Fitting a helical minibinder to an oxidoreductase domain

The target was a pyruvate/ketoisovalerate oxidoreductase catalytic domain-containing protein from a Nitrospirota bacterium, possibly a single domain of it: MYEELIIAGFGGQGIIFAGKLLAHAGLKEGKEVVYFPSYGAEMRGGTANCTVIVSDSPIASPVVANPQNALMMSHPSYLKFLPRIKAKGKALINSSLVKEELFREDIEIIKIPANEIAERIGSSRIANMVALGAWVKKQG

The starting design was a 67-residue minibinder: VDELEEELIELIRLLRRGGSPTAVAVADAFEAILRQIEEDGDDSISREELREIIDAFKTVIRYLERN

Here is the predicted structure of the unmutated complex.
Amino acid sequence: MYEELIIAGFGGQGIIFAGKLLAHAGLKEGKEVVYFPSYGAEMRGGTANCTVIVSDSPIASPVVANPQNALMMSHPSYLKFLPRIKAKGKALINSSLVKEELFREDIEIIKIPANEIAERIGSSRIANMVALGAWVKKQG
Amino acid sequence: VDELEEELIELIRLLRRGGSPTAVAVADAFEAILRQIEEDGDDSISREELREIIDAFKTVIRYLERN
């Protein structure tokens, strides 16, 4: 078993915690795990991403150029990562902030209005966790 | 019984109802994180932040079940 996920969007603790949660879940299953958080060069409100790899065998590199799965919370992250997703991969798109202008017919696309749902709860800063929950629910 | 623990228990049931190994592993991770905060005073996440995250998961799961 080998699974790759990139979570990308606006900066903040939500993306980092999402990565930590998934890494912890993989470790609880006894898997090899890579957790590699990153912030964009423009930290003043810029983008952040987190790469999580879970594998039955040792992981040679934390860098994932072509992820199997991507959660794209912002329009810039959508433009950057949608083309990189592997064929037959999965994408979650935050429809609150992303306007679809690229197409892929070879991947599964899930759209969630994460910011609208987060505002209903009373905290727009947790939209990343709303998206993570949707992705977790959709996994089989 | 702590209110946060009650919310976590409910989230765990929602996640396990689907039967997915990923959902169960995530539920177990949430439980482990809460235990660490209570036992060690781990400040990587506050109880308020954890409650908001649990609410986010519960809300989106219910959203998906109705759509």

The site was largely helical and hydrophobic. The binder's second helix lay across target F17, L21, H24 and A25, while its third ran along target I117, I121, I126 and the stretch from M129 to K137. Charged target residues, including E29, R125 and K137, lined the margins.

All structures and outcomes here came from computation, so better and worse describe predicted interfaces and never measured affinities. In each round, swaps were made in the binder and compared with the parent sequence, the best design up to that point.

Round 1 combined P21S and A56M, and the variant was predicted to bind much worse. Binder P21 had only grazed target E29 and G140, whereas A56 had nestled against target I126, M129 and V130. The variant could not be placed reliably on the target. Methionine may have been too long for alanine's space, although the paired swaps left the cause open.

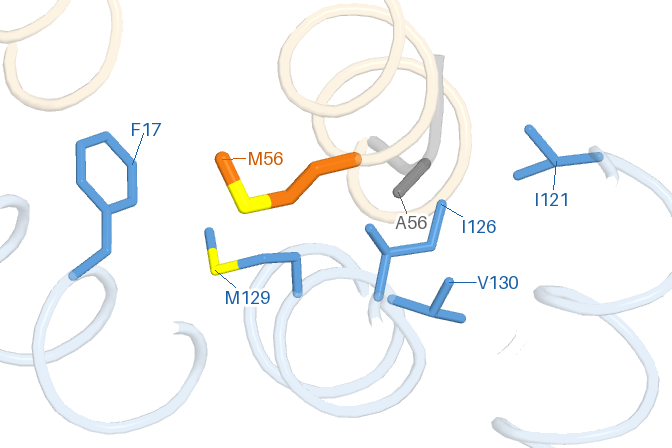
A56M laid onto the parent's pose near target I126, M129 and V130, with the old side chain gray, the new one orange and target residues blue. Throughout, dashed lines are the polar contacts of just the one model drawn; the text counts only contacts that most of the models share.

In round 2, V60Y was predicted to bind worse. The valine had rested on target V130, G133 and A134, and with tyrosine no dependable pose emerged. Glycine and alanine let a neighboring helix come very close, which probably left no room for an aromatic ring.

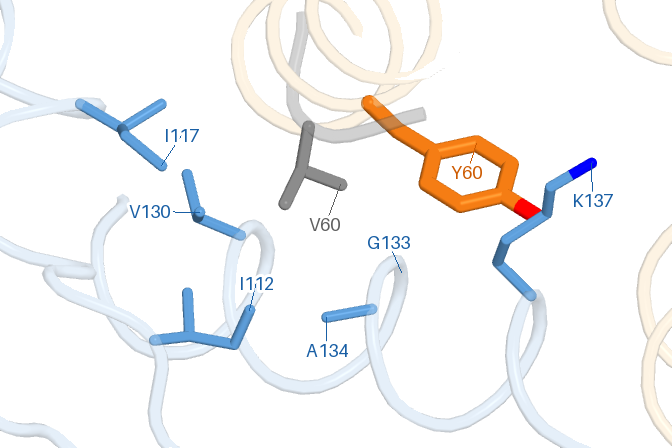
V60Y overlaid on the parent's pose beside target V130, G133 and A134.

Round 3 tried V60A, which was predicted to bind better and became the parent sequence. Alanine kept the contacts with target V130 and A134. Binder D55 now reached target I121 and binder L14 gained a backbone hydrogen bond to target K137, though binder E65 lost its salt bridge to that lysine. Together with the tyrosine result, this suggested that a small side chain let the helices settle more comfortably.

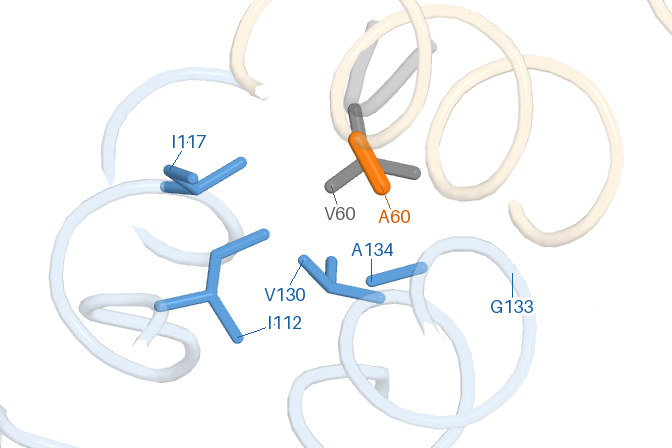
V60A with target V130, G133 and A134.

Round 4 brought V26F, A29L and T59A together, and the design was predicted to bind better. F26 retained valine's contacts with target L21 and V136 and added L22, A25 and L132. Binder L29 covered target L21, H24 and A25, where alanine in the parent had met only H24. A59 kept target I121 but gave up I117, and binder F30 withdrew from target F17 and L21. Fuller coverage of the hydrophobic patch plausibly helped, but no single swap could be credited. All three were carried forward.

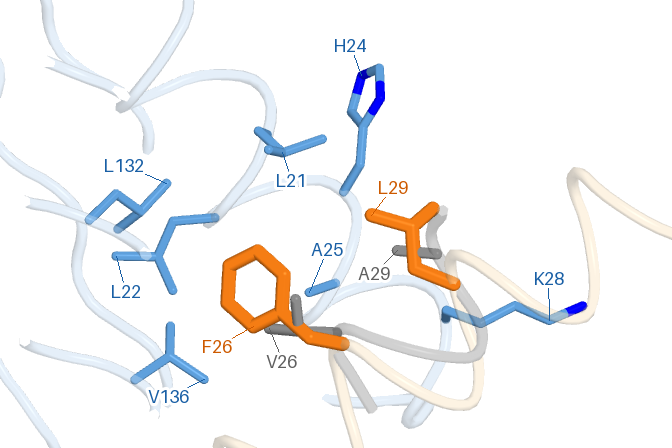
V26F and A29L among target L21, L22, H24, A25, L132 and V136.

With I53F, in round 5, predicted binding was worse. Isoleucine had touched target F17 and M129, and phenylalanine exchanged F17 for A18. Binder F26 also lost target L21 and A25, so the ring may have disturbed the packing of the neighboring helix. The parent sequence stayed.

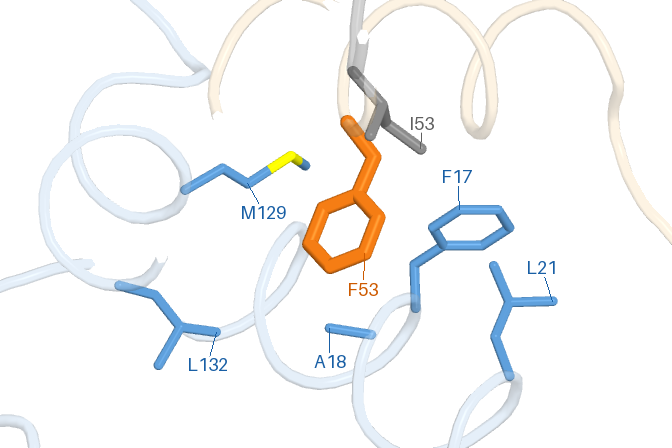
I53F near target F17, A18 and M129.

The round 6 pair, S20A and Y63N, was predicted to bind worse. Alanine lacked the hydroxyl with which binder S20 had hydrogen-bonded to the backbone of target Q139. Y63 had spread over target I112, P113 and I117, and the smaller, polar asparagine no longer reached P113. Either loss could have mattered.

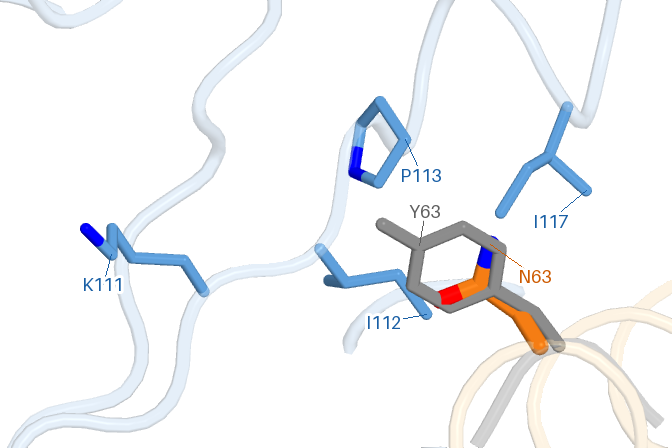
Y63N beside target I112, P113 and I117.

Round 7 made the single swap A56I, and the variant was predicted to bind much worse. Alanine's fit against target I126, M129 and V130 gave way to a complex with no trustworthy arrangement. Enlarging this residue was therefore enough to spoil the prediction, which supported crowding as an explanation for round 1.

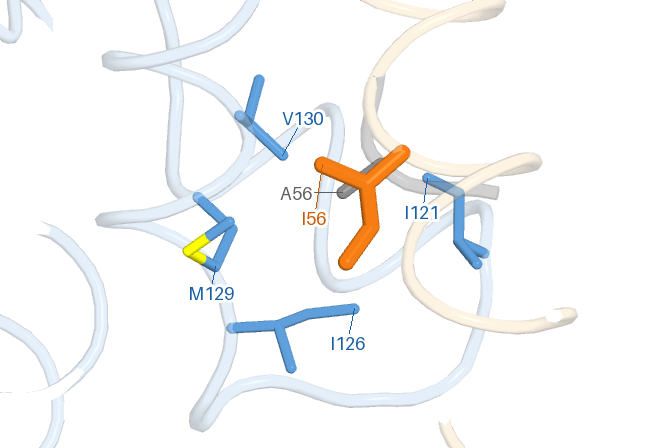
A56I with target I121, I126, M129 and V130.

F26G and E52Q followed in round 8 and were predicted to bind much worse. Glycine kept no lasting contact with the patch that F26 had filled, around target L21, L22 and L132. Q52 still touched target I126 but lost glutamate's salt bridge to R125. Removing the ring seemed the likelier cause, especially as glycine also tends to weaken helices, but the swaps were not separated.

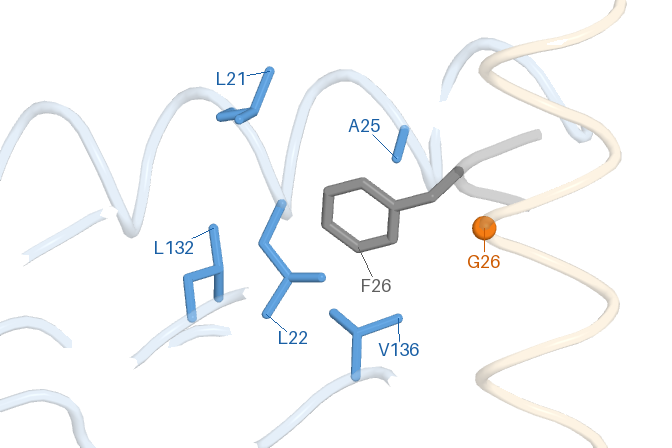
F26G facing target L21, L22, A25, L132 and V136.

In round 9, a variant carrying A25R and L29A was predicted to bind worse. Binder A25 had lain against target A25 and E29, and arginine formed salt bridges with target E3 and E29. At position 29, alanine kept target A25 but lost L21 and H24. The new charge pairs, probably exposed to competing water, may have been worth less than the lost hydrophobic cover.

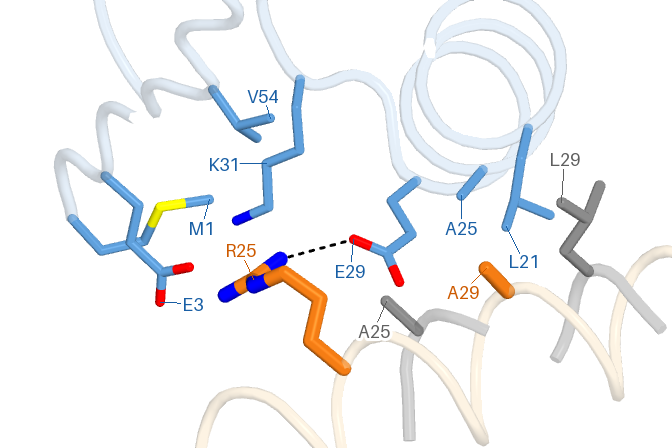
A25R and L29A with target E3, L21, A25 and E29.

Round 10 paired A25F with E65Q, for a design predicted to bind worse. The phenylalanine added target M1, G26 and K31 to alanine's contacts, while Q65 lost glutamate's faint touch on target K137. The contacts did not explain the decline, although a ring may have gained little on this partly charged rim.

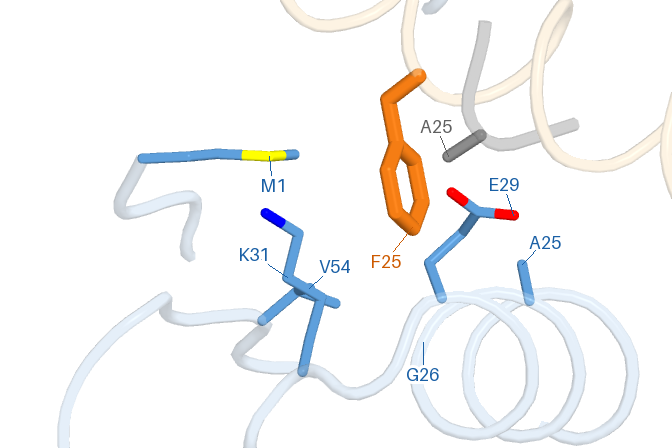
A25F among target M1, A25, G26, E29 and K31.

T22I, the swap in round 11, was predicted to bind better. Threonine had touched target W135, V136 and Q139. Isoleucine held these and extended to target M1, E3 and L22, while binder P21 came against target M1. A larger, nonpolar side chain apparently suited this mostly hydrophobic corner, even though binder S20 lost its hydrogen bond to target Q139. The variant became the parent sequence.

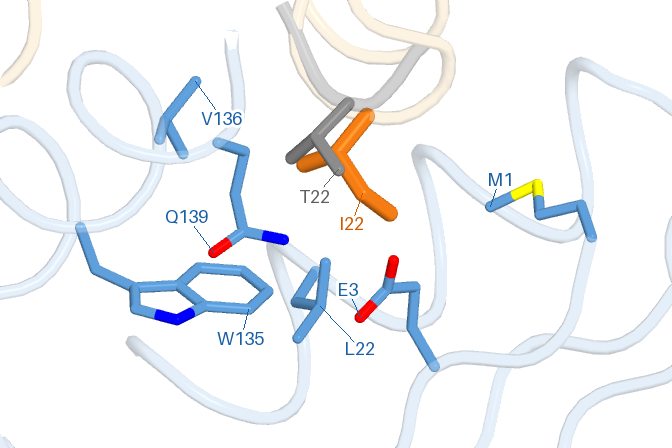
T22I surrounded by target M1, E3, L22, W135, V136 and Q139.

Round 12 introduced E52W, A56W and L64Y, and predicted binding was much worse. Binder E52 had made a hydrogen bond to target S123 and a salt bridge to R125, A56 had met target M129 and V130, and L64 had lain along target A134, K137 and K138. No reliable pose remained. Given round 7, tryptophan at 56 could have sufficed, so little was learned about the other two swaps.

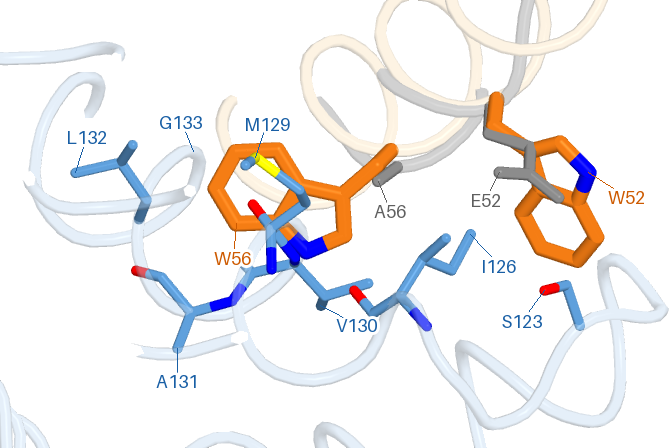
A56W and E52W laid onto the parent's pose near target S123, I126, M129 and V130.

In round 13, A32D was predicted to bind about as well as the parent sequence, which was retained. Alanine had only brushed target K28, and aspartate formed a salt bridge with it. At the edge of an interface, such a pair may just repay the cost of drawing both charges away from water.

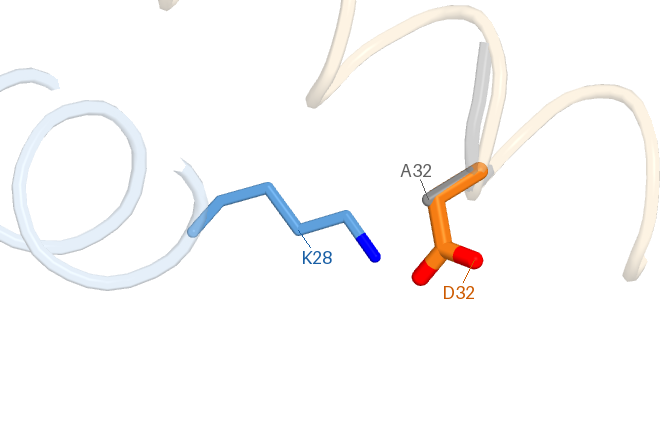
A32D beside target K28.

The round 14 variant, with P21S, I53V and A60R, was predicted to bind much worse. Binder P21 had touched target M1, I53 had covered target F17, L21 and M129, and A60 had sat against target V130, G133 and A134. The variant's position on the target was uncertain. A long, charged arginine in the tight space at 60 was the natural suspect, though the other swaps may have contributed.

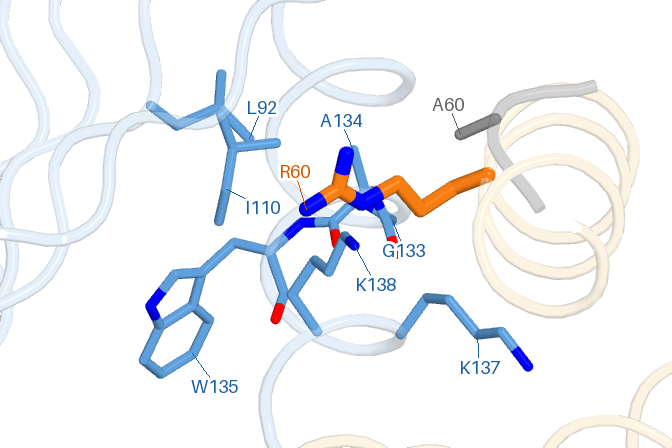
A60R overlaid on the parent's pose near target G133, A134 and K137.

Round 15 tested E52L, which left predicted binding essentially unchanged, and the swap was not kept. Leucine touched target S123 and I126 but could make neither the hydrogen bond to S123 nor the salt bridge to R125. Those polar contacts seemed dispensable, unless nonpolar packing had compensated for them.

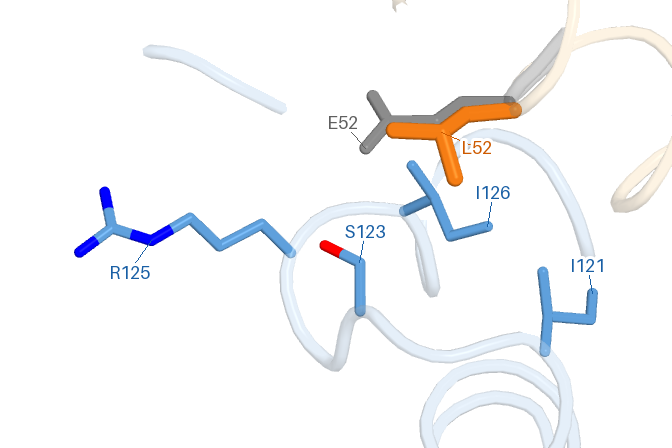
E52L with target S123, R125 and I126.

In round 16, P21S, L29F and Y63I together were predicted to bind much worse. Serine still touched target M1, and F29 added target L21 to leucine's contacts with H24 and A25. I63 kept target I117 but lost I112 and P113, echoing the shrinkage in round 6. The lost aromatic cover may have mattered, yet P21S had also appeared in two other poor variants, so the cause stayed unresolved.

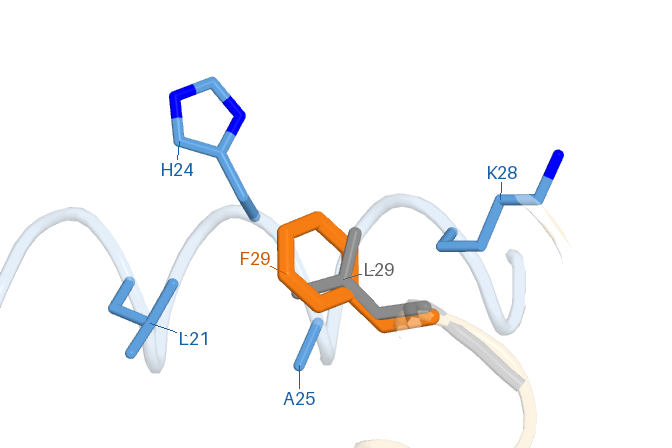
L29F near target L21, H24, A25 and K28.

E52A, in round 17, was predicted to bind much like the parent sequence and was not adopted. Alanine retained only the contact with target I126, giving up S123 and R125. Since even this short side chain served, glutamate's polar contacts probably added little, and E52Q looked a less likely cause of the decline in round 8.

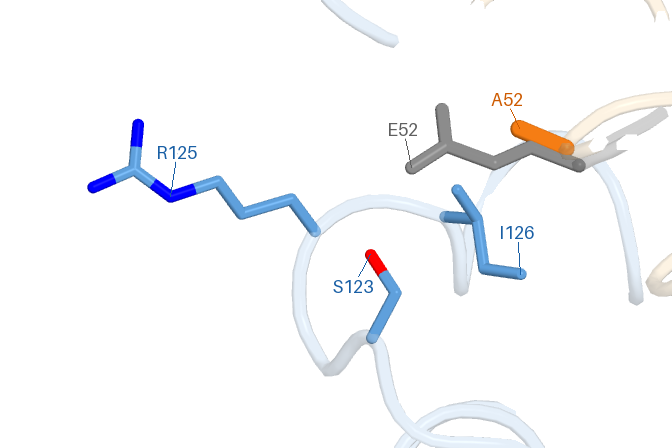
E52A beside target S123, R125 and I126.

For A23Y, in round 18, the prediction was much worse binding. Alanine had scarcely reached target V136. Tyrosine lay against target V136, K137 and G140 and hydrogen-bonded to the K137 backbone, while binder I22 lost target L22. The ring may have wedged the neighboring packing apart, but the contacts did not account for so large a drop.

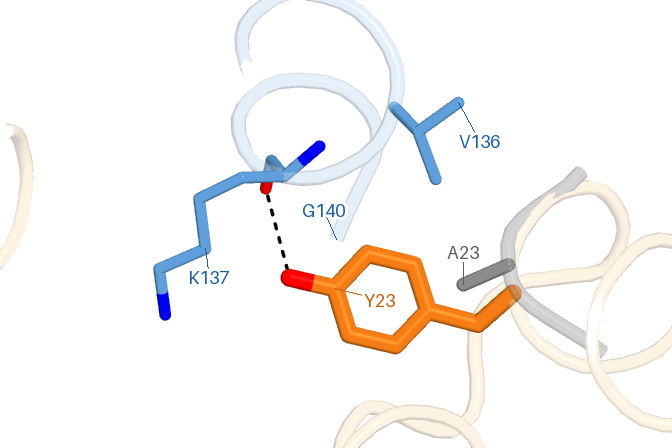
A23Y with target V136, K137 and G140.

Round 19 combined G18I and D43S, which were predicted to bind better and were both kept. Binder G18 had just skimmed target G140, whereas isoleucine leaned on target K137, presumably along the lysine's nonpolar stem. Binder I22 and F57 both lost target V136. Position 43 made no persistent contact as either aspartate or serine, so the new packing at 18 was the more visible explanation, though an indirect effect of D43S remained possible.

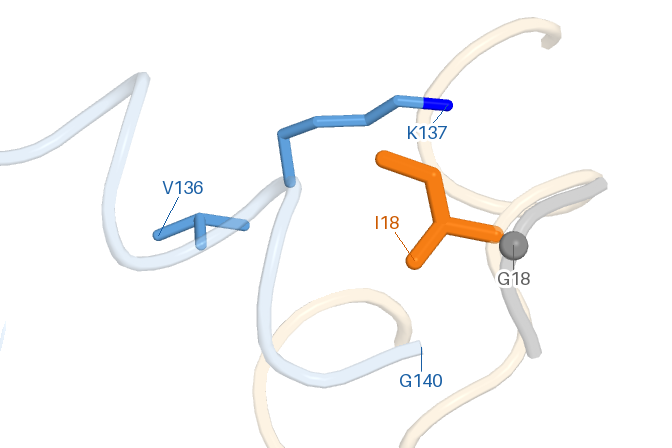
G18I near target V136, K137 and G140.

That variant was the best overall, with a confidently modelled interface, and it was predicted to bind much better than the starting design. It carried G18I, T22I, V26F, A29L, D43S, T59A and V60A: VDELEEELIELIRLLRRIGSPIAVAFADLFEAILRQIEEDGDSSISREELREIIDAFKAAIRYLERN

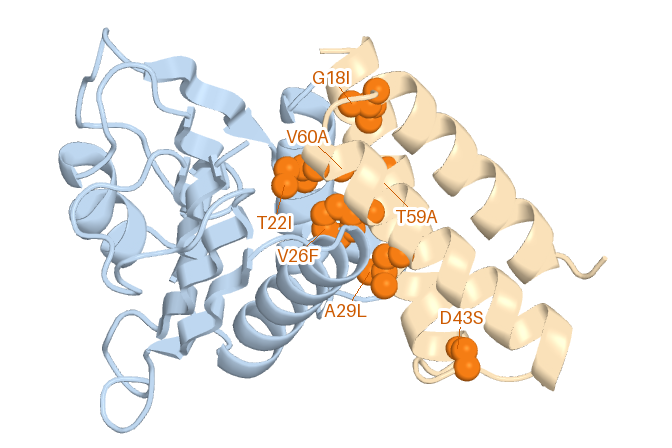
The whole final complex, with the target pale blue, the binder pale orange and side chains that differ from the start as orange spheres.

The predictions favored a binder that was small where the helices met closely and larger where hydrophobic surface lay open. Alanine suited binder position 56, against target I126, M129 and V130, and position 60, against target V130, G133 and A134. Isoleucine suited position 22, beside target L22 and W135. Binder F26 and L29 covered the patch around target L21, and I18 met target K137, though these arrived in combined swaps. Binder I53, F57, Y63 and L64 completed the interface, with isoleucine preferred to phenylalanine at 53, the tyrosine probably worth keeping, and the other two never tested alone.

The predictions argued against bulk at binder positions 23, 56 and 60, and, less certainly, against enlarging A25, shrinking F26 or L29, or replacing P21. Salt bridges to target K28 and R125 made little difference. In these models, the target rewarded a close nonpolar fit more than added contacts or charge pairs at its rim.